Target, a DUF4442 domain-containing protein from Cyanophyceae: MMDITKVPFVKYTGIQYGTSGVLELEAREHLENHMGAVHASAQFALAETASGAHLQTLFPELVGKVIPLLRDAAIKFKAPATTSISAHVSAAEDSVASFQKQFQRKGRSSIEVTVDLIDSNNSVTCSCLFKWFIQRIESE

Starting design, a 73-residue minibinder: NNPYSDKAIVQGARMVIGMAETPTEEDENDPEFNDVIDYMKTALGQVTGEDLSGVTVEELKEVAKELYKKYNQ

Computed backbone of the complex, before any changes:
């Protein structure tokens, strides 16, 4: 499993695993927007990072054997992020099954990952969808 | 003038080689496959300084193989 928090940009933002094993981002001054809340771009960075990390959880057998490419993202901002936020990821069982079937046949497939960002008051600050394209690479 | 690190070039080349070595007849009419191929034509064209928009997938594969050999030290 590759530790996503060692990716240079991820490290720069301060995204880290919390004690529960969930990716988190602290509300820090340099991440603030003009109103003192966590900037929308920082929220996106947390959600996108978590979506990519989740691919390794879903398909641990593919780690090091594929190149994932983010193709599409949608984000809906629901509330200001004024505390630390954590990323809660999922993928539909039907989407996982469809990915595995197509990937086994063709060596490539796409999958959507859902991410909700949740603050320390248990409120959802945004909901995200990420579409990942995953291509098998030559092992040699 | 190349905007990519050696690591990024090697990764992009590996992706193209993988896509080109496992094509199916469905791929030529698959908008997602074609969209990713077009993205890679732009990226590898920036490395080589050439306009790759008109090349075939097989021609793109050959470009990727040359870049892989050159940058995979």

The site lay mainly on the target's strands, where hydrophobic I67, L69 and F133 sat among polar S110 and Q135 and basic R71, R108 and K131. Target R105, K106, I137 and E138 bordered it. The binder approached with helices 1 and 3 and with an acidic stretch between them that included helix 2.

All structures and outcomes were computed, with nothing measured in the laboratory. Each variant was made from, and compared with, the best design up to that point, called the working design.

## Variant 1: E32F

The E32F mutation in helix 3 decreased the binder's predicted affinity. E32 had hydrogen-bonded to target S110, formed a salt bridge with K131 and rested against F133. Phenylalanine lay against target R71 and F133 but could make neither polar interaction, which probably accounted for the loss. It was not kept.

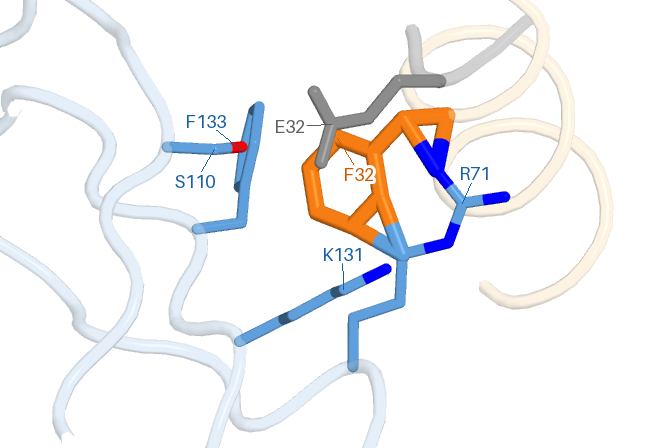
E32F beside target R71, S110, K131 and F133, with the old side chain gray, the new one orange and target residues blue. Only one of the repeated predictions is pictured each time, with dashes for its possible hydrogen bonds; the description keeps to bonds found in a majority of the models.

## Variant 2: E26D

Judged against the working design, E26D left predicted binding about the same. The shorter side chain in helix 2 gave up a salt bridge to target R105, and binder D27 lost its bridge to target K106. Neither seemed essential here, but with no gain, E26 stayed.

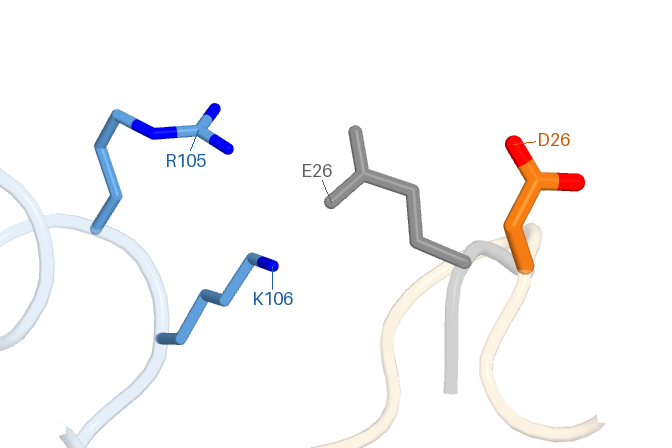
E26D near target R105 and K106.

## Variant 3: A43F

The A43F variant was predicted to bind more strongly. Neither alanine nor phenylalanine at this helix 3 position made steady contact with the target, so the contacts did not explain the gain. The larger side chain may have firmed up the binder's own fold. A43F entered the working design.

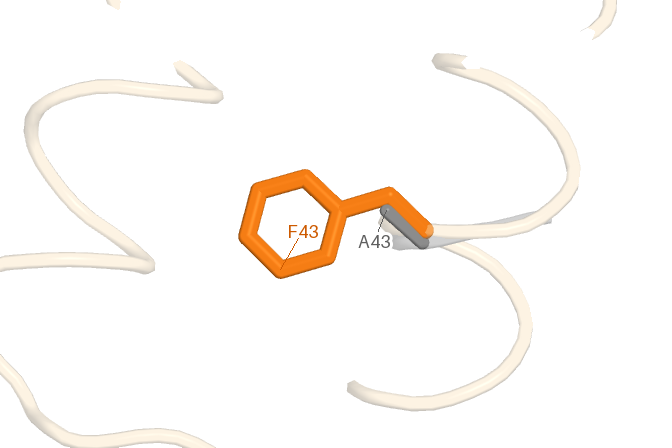
A43F, with no target residue close enough to be drawn.

## Variant 4: E32D

With E32D, the binder was expected to bind worse. Aspartate retained the interactions with target S110, K131 and F133, but its carboxylate lay near target D72, a likely source of repulsion. Binder V36 also replaced Y39 against target L69. Charge alone was apparently insufficient, and the longer glutamate remained.

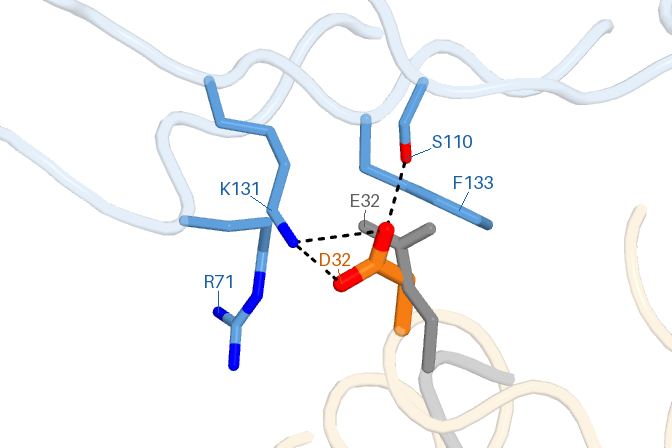
E32D among target R71, S110, K131 and F133.

## Variant 5: G18R/E32D

In the modelled complex, G18R/E32D bound less favorably. G18 in helix 1 had only grazed target R108, Q135 and R136, whereas arginine reached I137. Binder D32 again approached target D72, and binder Q11 left target I67. Because E32D was unfavorable alone, arginine's own effect was unclear. Both were dropped.

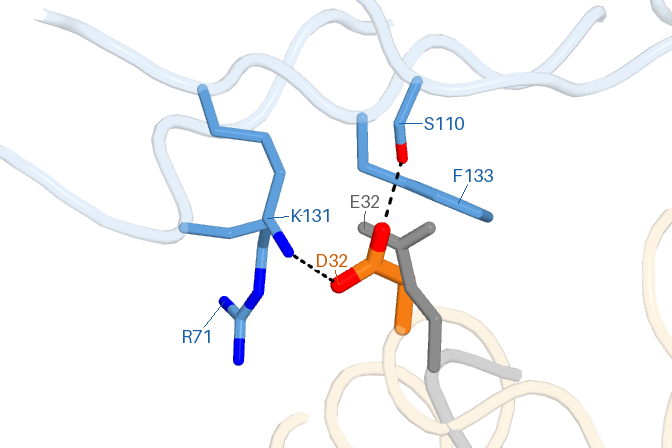
The E32D mutation of this pair, with target R71, S110, K131 and F133.

## Variant 6: F33D

The F33D mutation in helix 3 lowered predicted affinity. F33 had lain against target R108; aspartate kept that contact and added salt bridges to K106 and R108. However, binder D27 lost its bridge to R108, and binder E21 approached the like-charged target E138. These changes may have offset the new bridges, and F33 stayed.

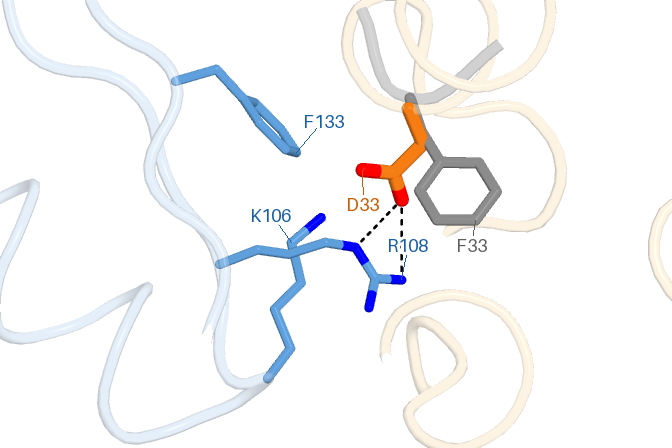
F33D beside target K106, R108 and F133.

## Variant 7: E26M

Relative to the working design, E26M conferred diminished predicted binding and was discarded. E26 had bridged to target R105 and K106, while methionine made no steady contact. Aspartate had also lacked contacts without a penalty, so negative charge near this basic patch may have mattered more than any particular bridge.

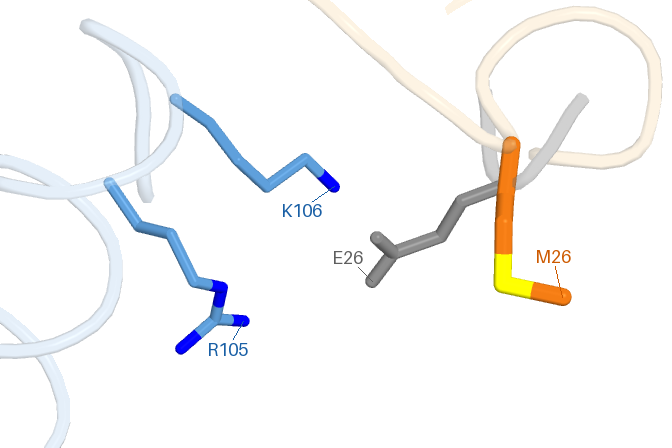
E26M near target R105 and K106.

## Variant 8: Q11L/E32D

The Q11L/E32D variant was predicted to bind less strongly. Q11 in helix 1 had rested on target I67, but leucine only brushed I67 and I137, so added hydrophobicity brought no closer fit. Binder D32 was again near target D72 and could have explained the decline by itself. Neither mutation was retained.

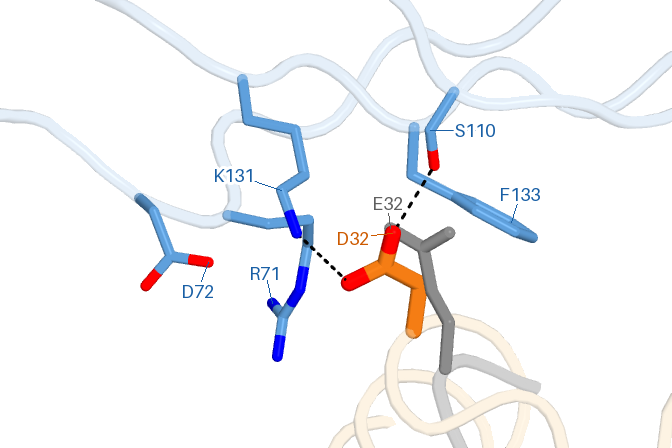
The E32D mutation of this pair, with target R71, D72, S110, K131 and F133.

## Variant 9: G18R/M40F

When G18R and M40F were combined, expected binding was worse. Unlike glycine, R18 lay against target I137 and hydrogen-bonded to its backbone. M40 in helix 3 had made no steady contact, and F40 scarcely reached target L69, while binder M15 lost its contact with L69. That loss may have outweighed the additions, but neither mutation could be singled out. Both were set aside.

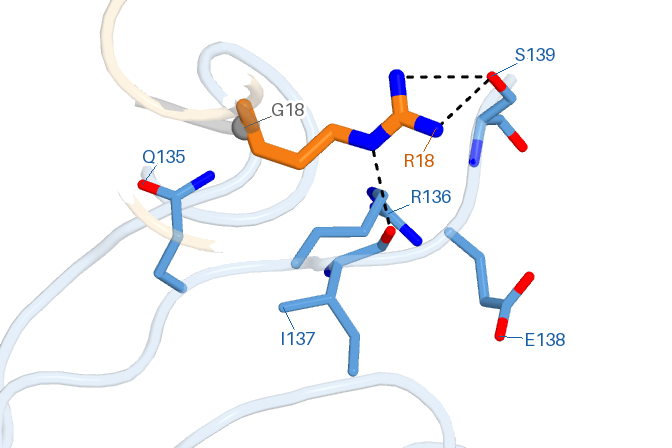
G18R beside target Q135, R136, I137, E138 and S139.

## Variant 10: P23Y

In the modelled complex, P23Y bound more favorably. Proline, in the loop after helix 1, had made no steady contact, and tyrosine touched target R108 only lightly. So slight a contact hardly explained the gain; replacing rigid proline might have let the loop settle differently. P23Y joined A43F in the working design.

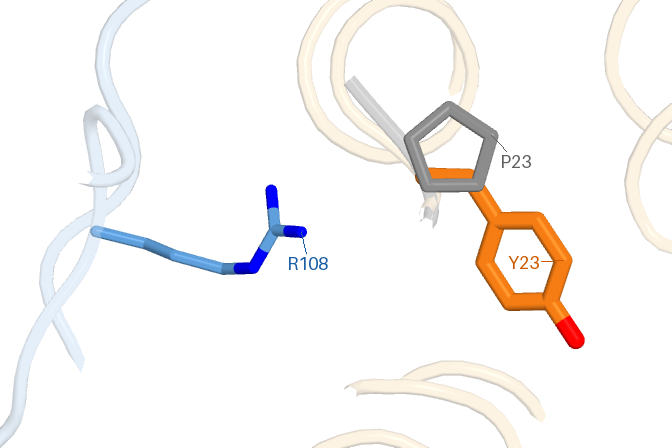
P23Y near target R108.

## Variant 11: M19F/E32R

The M19F/E32R pair sharply decreased predicted affinity, leaving no reliable binding arrangement to inspect. M19 in helix 1 had contacted target F133 and Q135, and E32 had engaged S110 and F133. Arginine near target K131 could have been repelled, or phenylalanine could have crowded the interface. The pair was rejected with its effects unseparated.

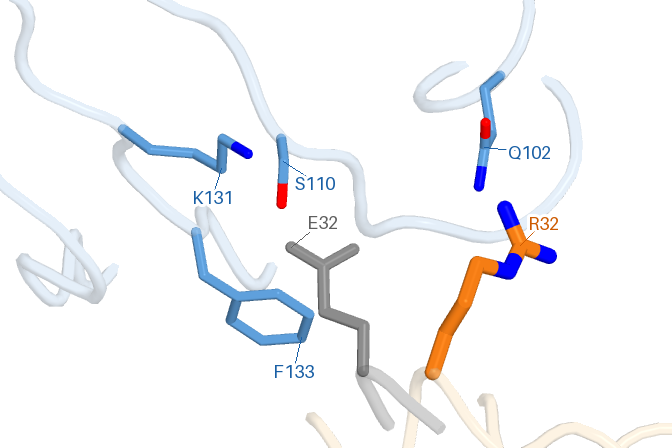
E32R with target Q102, S110, K131 and F133, the variant laid onto the earlier design's pose.

## Variant 12: D27K

Against the working design, D27K greatly diminished predicted binding, and the binder could not be placed with confidence. D27 in helix 2 had formed salt bridges with target K106 and R108. Lysine presumably turned attraction into repulsion, so aspartate was kept.

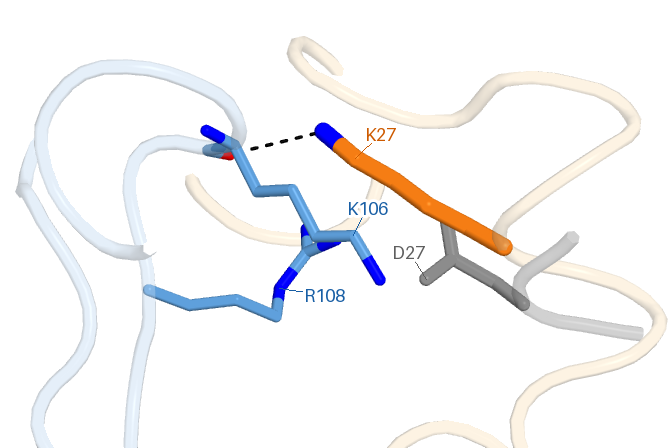
D27K beside target K106 and R108.

## Variant 13: E32R/Y39F

The E32R/Y39F variant was predicted to bind far less strongly, with its position on the target uncertain. It replaced the glutamate that hydrogen-bonded to target S110 and removed the hydroxyl from Y39, which lay on target L69. Charge reversal, shared with M19F/E32R, was the likelier cause, although never tested alone. Neither mutation was kept.

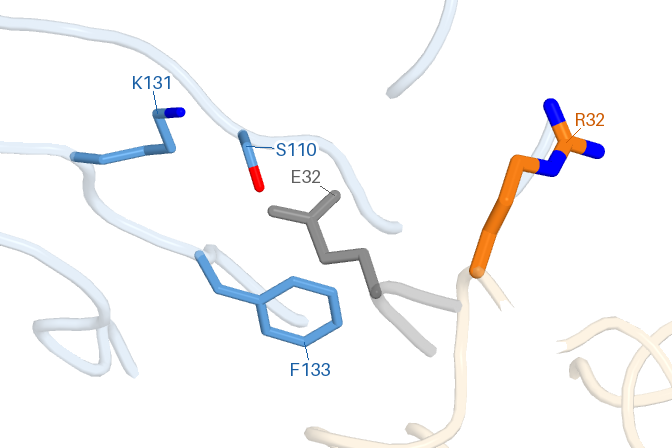
E32R with target S110, K131 and F133, the variant laid onto the earlier design's pose.

## Variant 14: R14Y

With R14Y in helix 1, the binder was expected to bind worse. Arginine had lain against target I137 and hydrogen-bonded to the backbone of E138. Tyrosine preserved only the I137 contact and carried no positive charge to complement this acidic loop, a possible reason for the decline. R14 stayed.

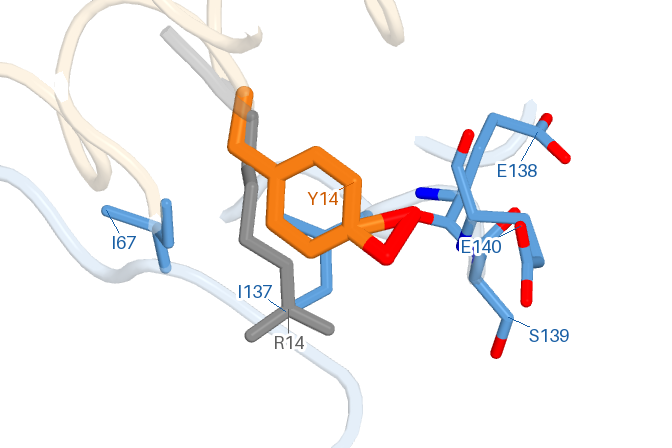
R14Y among target I67, I137, E138, S139 and E140.

## Variant 15: M15F/F33D

In the modelled complex, M15F/F33D bound more favorably. F15 in helix 1 covered the same target residues as methionine (I67, L69, F133 and Q135), perhaps filling this largely hydrophobic patch better. D33 added salt bridges to target K106 and R108. Binder M19 shifted from target F133 to R108, while binder T22 lost its backbone hydrogen bond to R108 and binder E26 its bridge to target R105.

F33D alone had been unfavorable before P23Y was present, and M15F was never tested alone, so the gain could be assigned only to the pair. Both entered the working design.

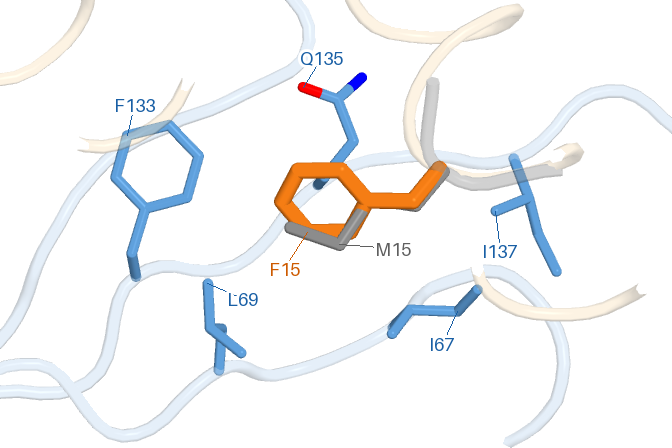
M15F against target I67, L69, F133, Q135 and I137.

## Variant 16: R14H

The R14H mutation reduced predicted affinity and was not adopted. Histidine kept arginine's contact with target I137 and added a hydrogen bond to the E138 backbone, although binder Q11 left target I67. That bond was thus insufficient. Tyrosine and mostly neutral histidine together suggested that arginine's charge or reach mattered.

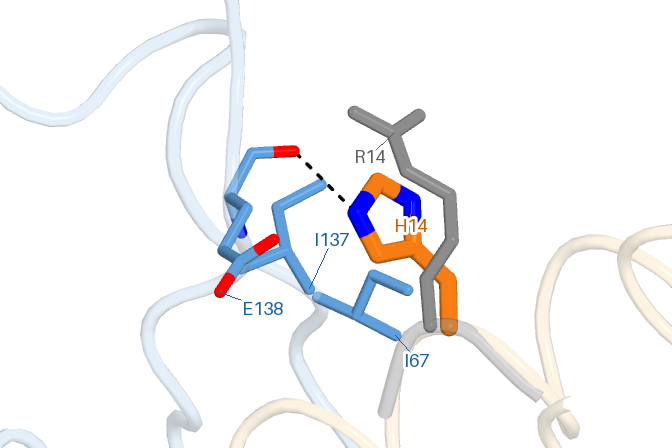
R14H beside target I67, I137 and E138.

## Variant 17: M19N

Compared with the working design, M19N conferred much weaker predicted binding. Methionine had lain against target R108 and Q135; asparagine hydrogen-bonded to Q135 but no longer reached R108. Binder D33 also stopped packing against R108, binder Q11 left target I67, and binder E21 neared target E138. A new hydrogen bond apparently could not replace a long nonpolar side chain, and M19 remained.

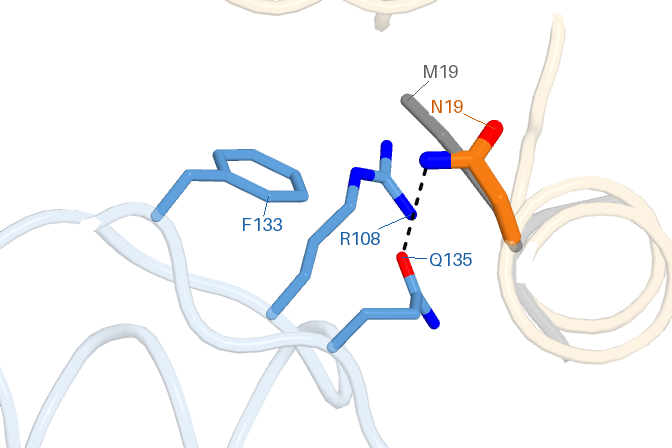
M19N beside target R108, F133 and Q135.

## The resulting design and the target's preferences

The best design carried M15F/P23Y/F33D/A43F and was predicted to bind far better than the start, through a confidently modelled interface.

Final sequence: NNPYSDKAIVQGARFVIGMAETYTEEDENDPEDNDVIDYMKTFLGQVTGEDLSGVTVEELKEVAKELYKKYNQ

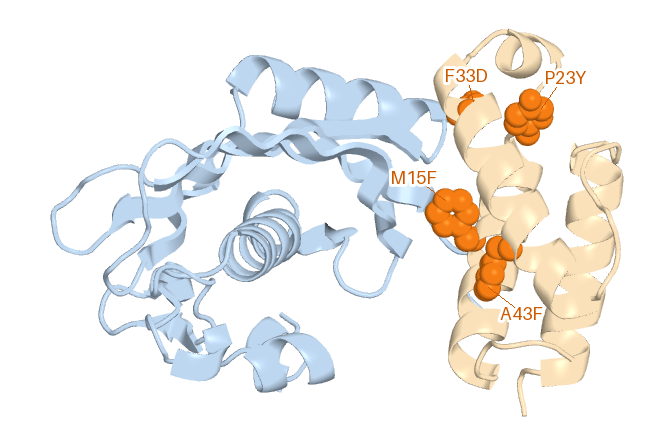
The whole final complex, with the target pale blue, the binder pale orange and side chains that differ from the start as orange spheres.

The predictions favored nonpolar cover for the target's strands: binder F15 over I67, L69 and F133, binder M19 against R108 and Q135, and binder V36 and Y39 on F133 and L69. Around this, they favored acidic side chains facing the target's basic ones, notably binder D27 at K106 and R108 and a full-length glutamate at binder position 32 for S110 and K131. Binder D30 and D35 supplied further, untested salt bridges, and D33 was favored only in the design carrying F15 and Y23. Arginine suited binder position 14, an acid suited 26, and aromatics at 23 and 43 helped despite little or no target contact.

The predictions disfavored positive charge at binder position 27 and probably 32, a shorter or aromatic residue at 32, a ring in place of R14, and a short polar residue at 19. Added hydrogen bonds or salt bridges were not enough on their own to improve predicted binding.